The target is a DUF86 domain-containing protein, or possibly one domain of it.

Target sequence: MSSNKESITSDIVNEEVKYISNTLELMRDAHRISNDAYLESGSIQGGLSVISSLLEQDITDLEIDSLLNTLLERTKVLDIKYPDLNGIIESYRTI

Its site is largely helical, and we approach it with an 84-residue minibinder.

Starting binder: MNLKNISEKEAKRLFEKFEAMVGMGGLVDDLDFRLFLKAIRYMDREKLKKFLLKFFRPYFVKQGISPKDQKEIVDEFLEFLEKV

A model of the two together, with the target as the first chain:
Amino acid sequence: MSSNKESITSDIVNEEVKYISNTLELMRDAHRISNDAYLESGSIQGGLSVISSLLEQDITDLEIDSLLNTLLERTKVLDIKYPDLNGIIESYRTI
Amino acid sequence: MNLKNISEKEAKRLFEKFEAMVGMGGLVDDLDFRLFLKAIRYMDREKLKKFLLKFFRPYFVKQGISPKDQKEIVDEFLEFLEKV
């Protein structure tokens, strides 16, 4: 498995949104993340939900890649503002 | 609702209406509009409602809008979209 260029599908994005949404709710309820971190991460979940819907349509890969890249820039801003957020999310994924 | 073919100019007018209803003019950026445009084009009503509530929630909270009023604002906006 040497390639990092696998195509993104609607199902892959939907599973990621479900995972992120469920994990963030649990972390907020357990007080592992702040309410501010929980609220601001909602923009990532919302953005991914739009991308999932686009992947079900005949939308060009360029438009989807453009939106994904811009959304990734927002995640970098969130990672700076809330340094432990991504690590906490990923720790639940690897069980 | 069938906004799949809405122009960017018309979508911008709808976005500005939503901004005014929330009171978030000048706080949003180009990504917010680009996602809004795609959402109104391609999401059904129920997905669009969830998107608007979740994606714009930081702005709702910043404006001091209660969860009940957030739902009412979004429902009112969706009713407006159905007339377009």

Target residues Y38 to Q57 present glycines, serines and the hydrophobic V50 and L54. The site continues through loop residues I59 and D61 to a helical stretch from E63 to R74.

All structures and binding changes here are computed, not measured. Each trial is compared with the parent sequence, the best design so far, which changes only where stated.

## Trial 1

Problem: What happens to predicted affinity with K to A at position 38?

Solution: It holds steady. In binder helix 2, lysine lies against target L54 and L67 and forms a salt bridge with E63. Alanine only grazes V50 and L67, so those interactions seem dispensable here.

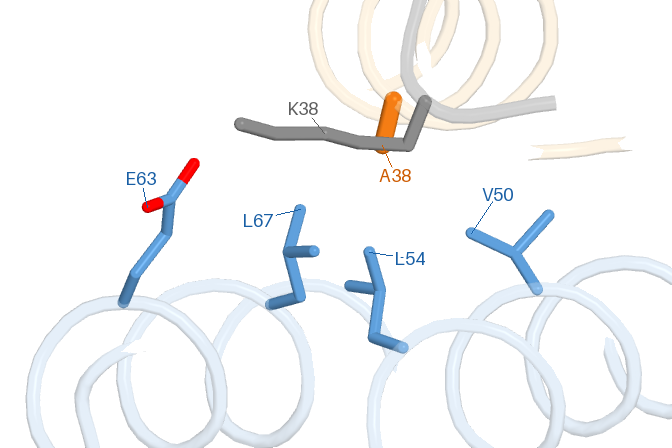
K to A at position 38, old side chain gray and new orange, with target V50, L54, E63 and L67 in blue. These views use one predicted model apiece and draw its polar contacts as dashes; the text counts only contacts that most of the models share.

## Trial 2

Problem: Does R to Q at position 34 tend to improve or spoil modelled binding?

Solution: It seems to do neither. This helix 2 arginine donates a hydrogen bond to target S66, apparently a minor one, since glutamine makes no lasting contact.

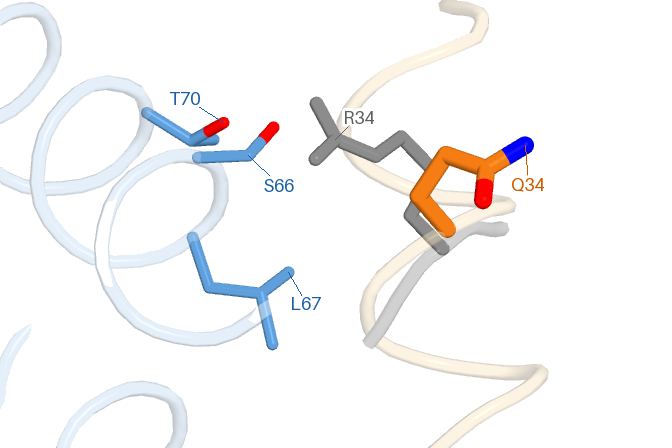
R to Q at position 34, with target S66, L67 and T70.

## Trial 3

Problem: Does predicted binding get worse or better with Y to E at position 42?

Solution: Far worse, most likely. Tyrosine in helix 2 rests against target L54, Q57 and I59, while the glutamate variant cannot be placed reliably. A charge probably suits this largely hydrophobic patch poorly.

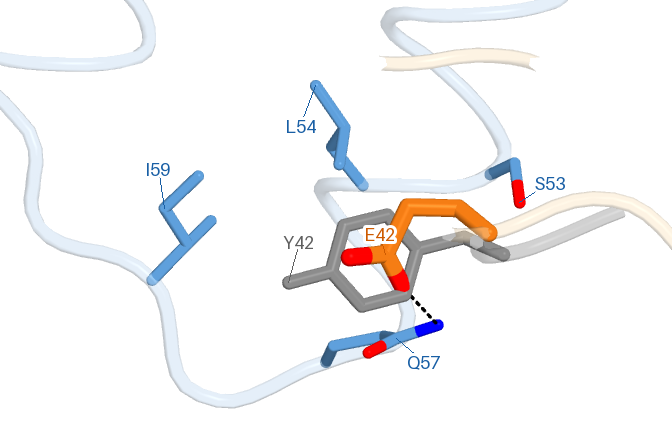
Y to E at position 42, with target L54, Q57 and I59.

## Trial 4

Problem: Should we expect A to I at position 39 to boost binding?

Solution: No, expect a steep decline. Alanine in helix 2 just brushes target V50, and isoleucine leaves the binder's placement uncertain. There may be little room here.

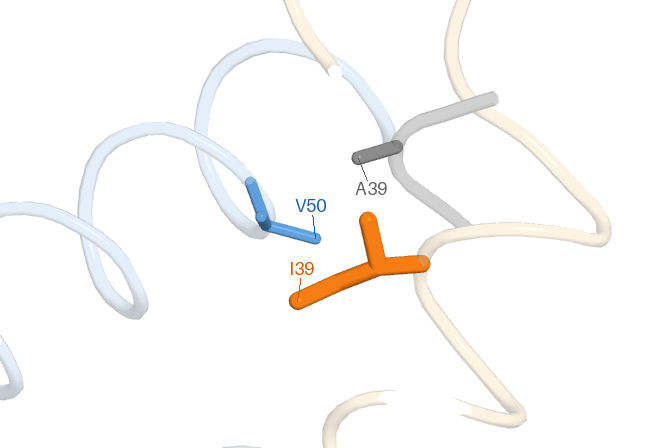
A to I at position 39, with target V50.

## Trial 5

Problem: How does computed affinity respond to M to R at position 43?

Solution: It falls sharply. This loop methionine contacts target S49 and V50, whereas arginine yields no dependable arrangement. The spot may need a flexible, nonpolar chain.

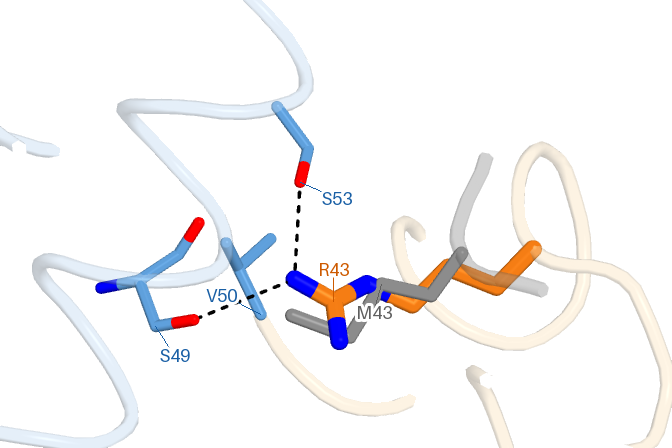
M to R at position 43, with target S49, V50 and S53.

## Trial 6

Problem: Would you say F to I at position 55 improves or spoils predicted binding?

Solution: Apparently neither. Both side chains reach target S43 from binder helix 3, and binder K38 gains contact with target V50. Isoleucine seems an adequate hydrophobic substitute in this parent sequence.

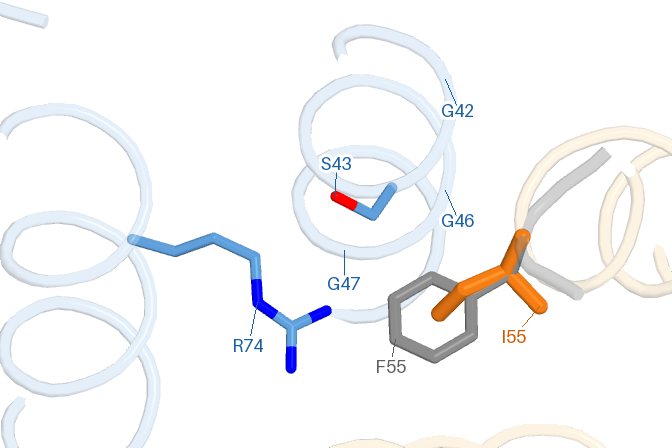
F to I at position 55, with target S43, G46 and G47.

## Trial 7

Problem: Is modelled binding worse or better with M to Y at position 43?

Solution: Worse, most likely. Methionine's fit against target S49 and V50 gives way to an uncertain complex. A rigid ring, like arginine's charge, seems a poor replacement.

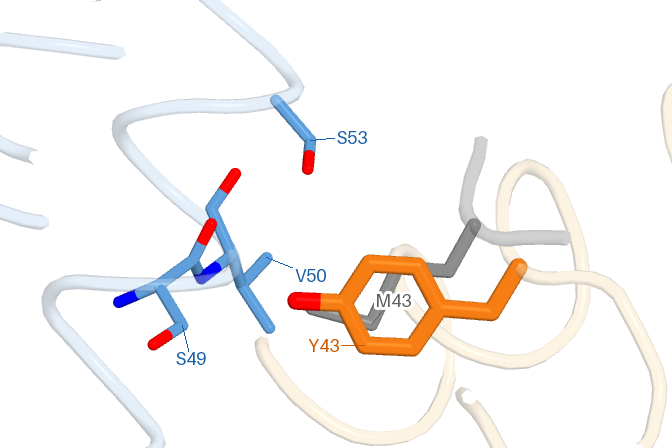
M to Y at position 43, with target S49, V50 and S53.

## Trial 8

Problem: Should we expect L to Q at position 31 to strengthen binding?

Solution: No, expect little change. Both residues meet target T70 from helix 2, and the partly polar threonine plausibly accepts either neighbour.

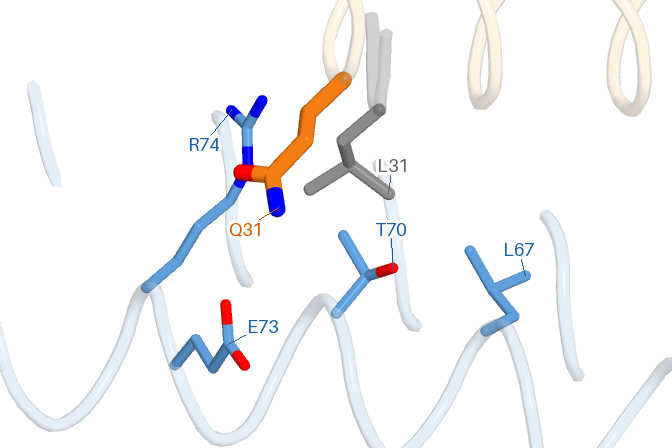
L to Q at position 31, with target T70 and R74.

## Trial 9

Problem: What happens to predicted affinity with K to Y at position 47?

Solution: It falls. Lysine in helix 3 only skims target S53 and E56, yet tyrosine leaves the docking in doubt. Losing a positive charge near E56 may matter.

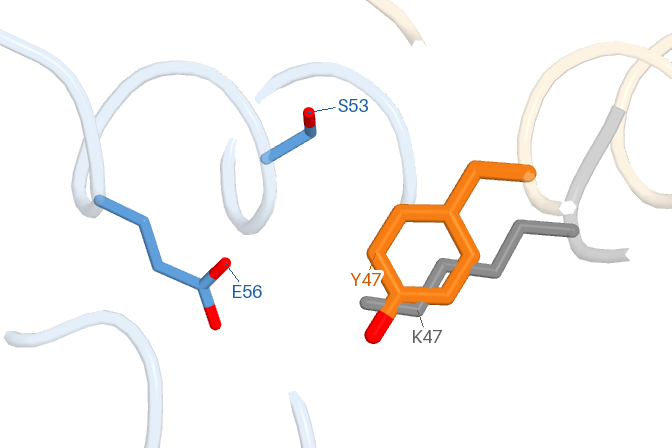
K to Y at position 47, with target S53 and E56.

## Trial 10

Problem: Does P to E at position 58 tend to improve or spoil computed binding?

Solution: It improves it greatly, and the mutation joins the parent sequence. Proline contacts target E40, while glutamate reaches L39 as well. Binder M43 gains contact with target S53, and binder K54 and R57 gain hydrogen bonds to target S21 and the Y38 backbone, respectively.

Glutamate sits near the like-charged E40, so attraction between them cannot explain this. Removing proline, which lacks a backbone amide hydrogen, may instead let helix 3 settle better.

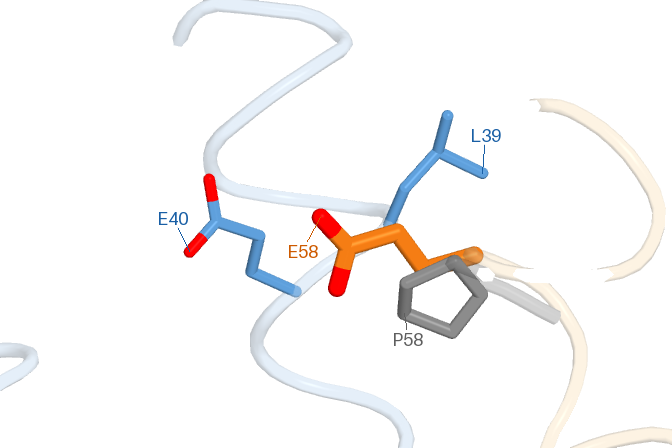
P to E at position 58, with target L39 and E40.

## Trial 11

Problem: Can you tell whether predicted binding gets worse or better with K to I at position 54?

Solution: Most likely neither. Isoleucine keeps this helix 3 position against target G42 and Q45 but loses hydrogen bonds to S21 and Q45. New ones, from binder R57 to target Q45 and binder Y42 to target Q57, may compensate.

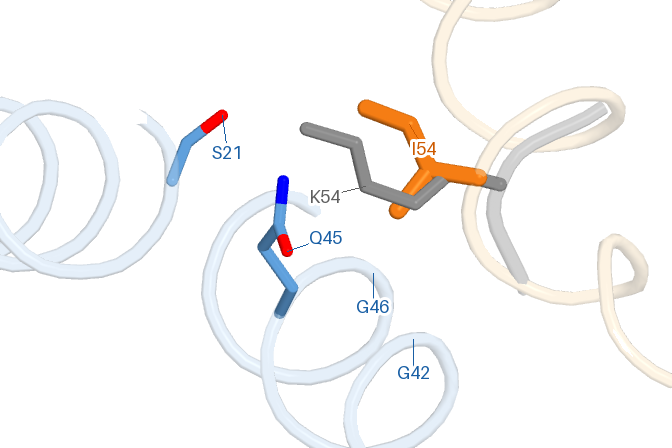
K to I at position 54, with target S21, G42 and Q45.

## Trial 12

Problem: In the current parent sequence, should we expect L to Q at position 31 to boost binding?

Solution: Yes, a boost is predicted, and the mutation is carried forward. Leucine now touches target T70 and R74, and glutamine keeps only T70. Binder R34 trades target S66 and L67 for a salt bridge with E63. Binder L35 gains target L67, binder K38 gains target V50, and binder Y42 loses its packing against target Q57.

The benefit may come from this rearrangement. The same mutation is neutral in trial 8, so the surrounding sequence matters.

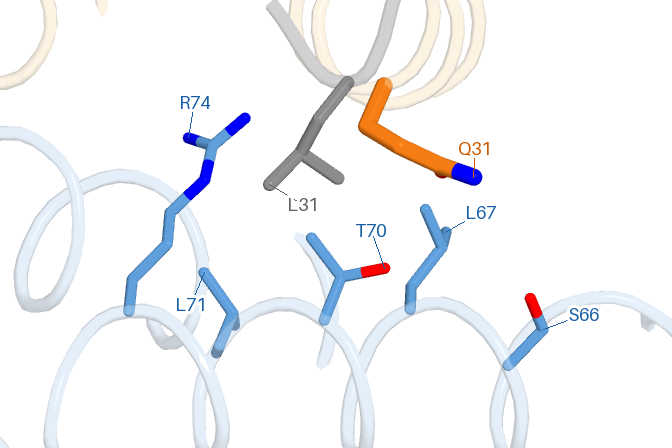
L to Q at position 31, with target S66, L67, T70 and R74.

## Trial 13

Problem: What becomes of modelled affinity with F to N at position 55?

Solution: It drops steeply. Phenylalanine now covers target S43, G46 and G47, where glycines let a flat ring approach the backbone. Asparagine instead hydrogen bonds to target R74, and salt bridges to target E63 and D61 disappear.

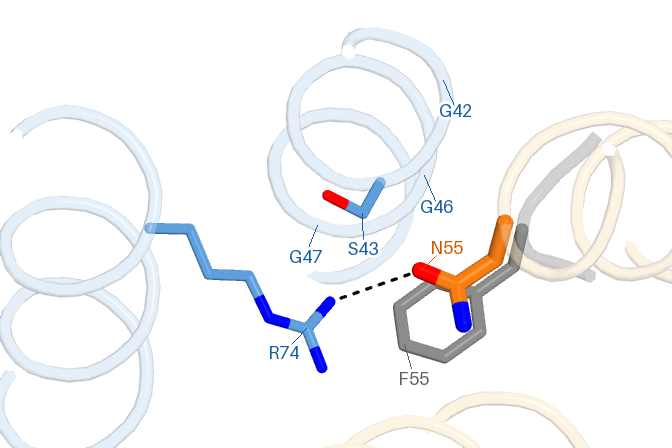
F to N at position 55, with target S43, G46, G47 and R74.

## Trial 14

Problem: Does F to L at position 55 help or harm predicted binding?

Solution: It harms it greatly. Leucine keeps target S43 but misses both glycines. Binder L35 and K38 lose target V50 and binder R34 loses its salt bridge, while hydrogen bonds form to target R74 and Q45. Hydrophobicity alone seems insufficient here, although isoleucine is tolerated in the starting design, where the ring covers less.

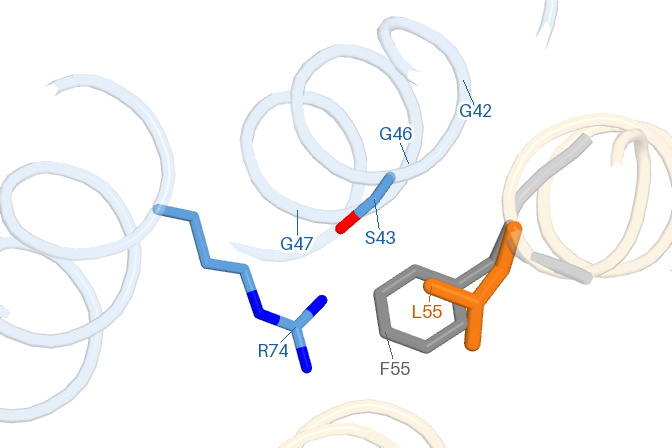
F to L at position 55, with target S43, G46 and G47.

## Trial 15

Problem: Does computed binding get worse or better with A to Y at position 39?

Solution: Far worse, most likely. Alanine hardly reaches target V50, while tyrosine contacts L54, I59 and E63, hydrogen bonding to the last. But the binder now sits differently, suggesting that, as with isoleucine, the original arrangement cannot hold the bulk.

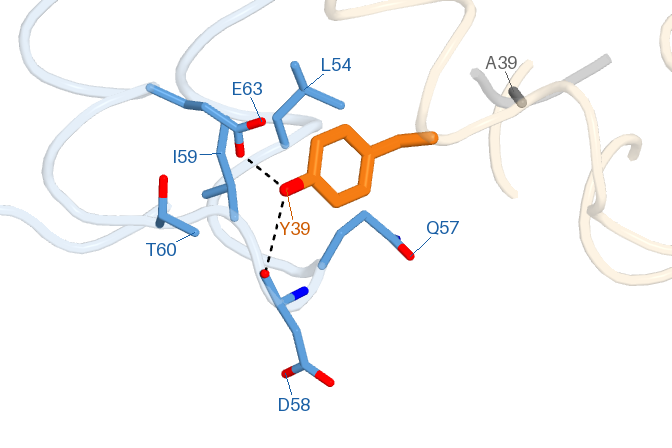
A to Y at position 39, the old binder overlaid on the new pose, with target L54, I59 and E63.

## Trial 16

Problem: Should we expect F to H at position 55 to boost binding?

Solution: No, expect a large decline. Histidine retains target S43 but loses G46 and G47, and the salt bridges to target E63 and D61 go too. Its smaller, more polar ring probably covers the glycines poorly.

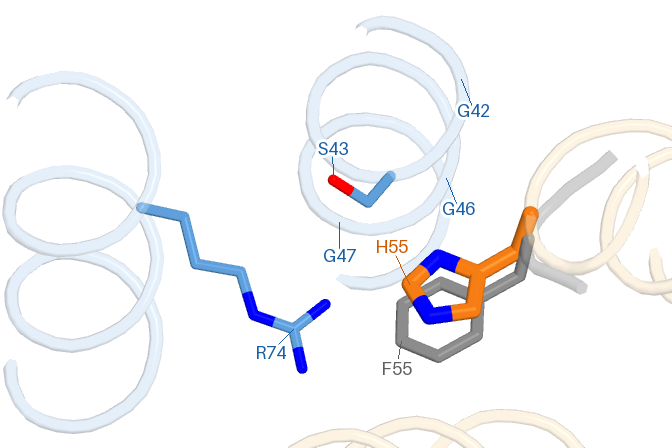
F to H at position 55, with target S43, G46 and G47.

## Trial 17

Problem: What happens to predicted affinity with R to N at position 34?

Solution: It holds steady. Asparagine gives up the salt bridge to target E63 and only brushes L67. Binder K38 loses target V50 and D61, while binder Y42 regains packing against target Q57. Lost salt bridges alone therefore seem unlikely to explain the declines at position 55.

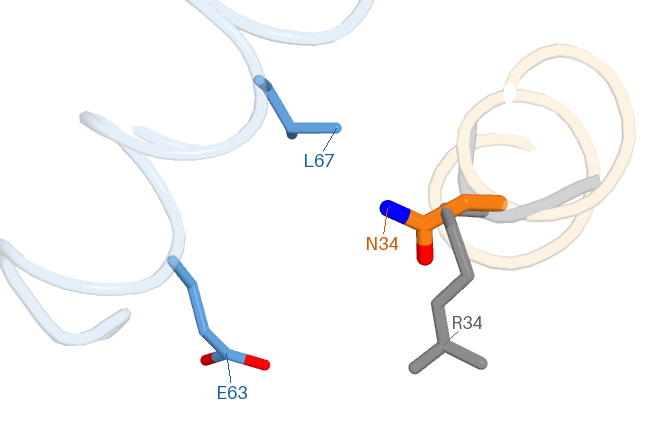
R to N at position 34, with target E63 and L67.

## Trial 18

Problem: Does R to E at position 57 tend to improve or spoil modelled binding?

Solution: It seems to do neither. Arginine in helix 3 lies along target Y38, L39 and G42 and hydrogen bonds to Y38 and S41. Glutamate keeps only L39, but a new hydrogen bond from binder K54 to target Y38 may offset the loss.

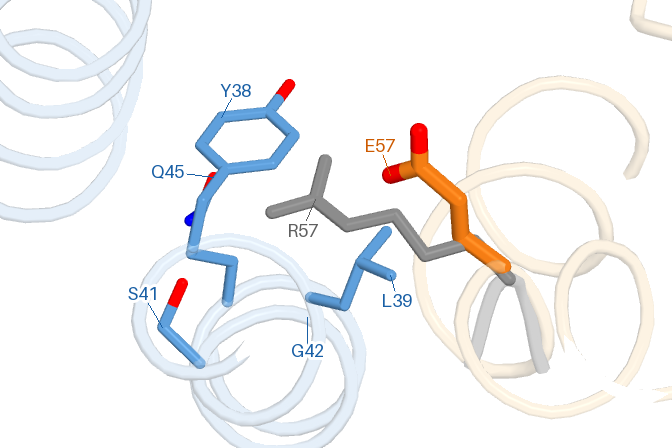
R to E at position 57, with target Y38, L39, S41 and G42.

## Trial 19

Problem: Is predicted binding worse or better with L to Y at position 35?

Solution: Most likely neither. Leucine in helix 2 meets target G47, V50 and L67. Tyrosine exchanges V50 for T70, L71 and a hydrogen bond to the L67 backbone. Binder R57 and E58 lose target S41 and L39, respectively, perhaps cancelling any gain.

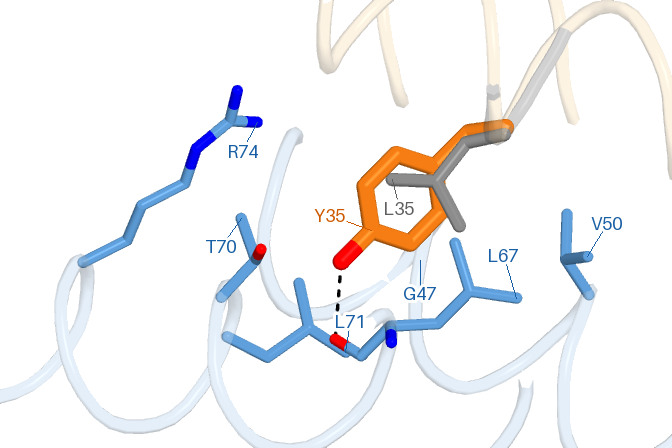
L to Y at position 35, with target V50, L67, T70 and L71.

## What the target wants

The best design, predicted to bind far better than the start, comes from trial 12 and carries P to E at position 58 and L to Q at position 31.

Final binder: MNLKNISEKEAKRLFEKFEAMVGMGGLVDDQDFRLFLKAIRYMDREKLKKFLLKFFREYFVKQGISPKDQKEIVDEFLEFLEKV

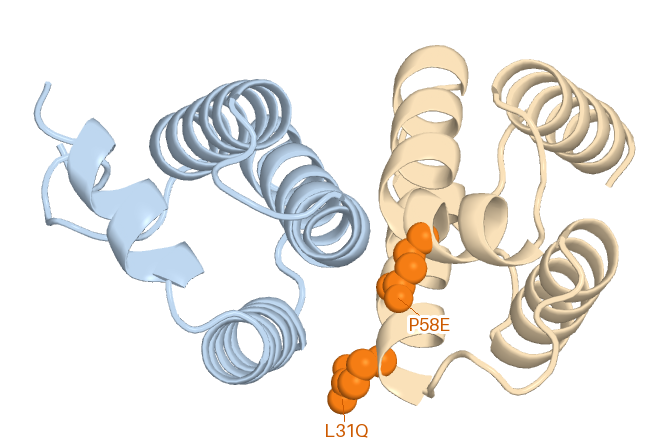
The final complex, target pale blue and binder pale orange, with the changed binder residues Q31 and E58 as orange spheres.

The predictions favor a hydrophobic centre: binder F55 over target S43, G46 and G47, binder Y42 against target L54 and I59, and flexible binder M43 beside target V50, with a small alanine at binder position 39. They prefer glutamate to proline at 58 and, once that is present, glutamine to leucine at 31. Binder K47 also appears worth keeping, and forms a salt bridge with target E56 in the final model.

Binder positions 34, 35, 38, 54 and 57 tolerate the substitutions tried, while binder D29 and D32 pair with target R74 but remain untested. The predictions disfavor bulk at binder position 39, glutamate at 42, arginine or tyrosine at 43, tyrosine at 47 and, in the final interface, smaller or more polar replacements for F55.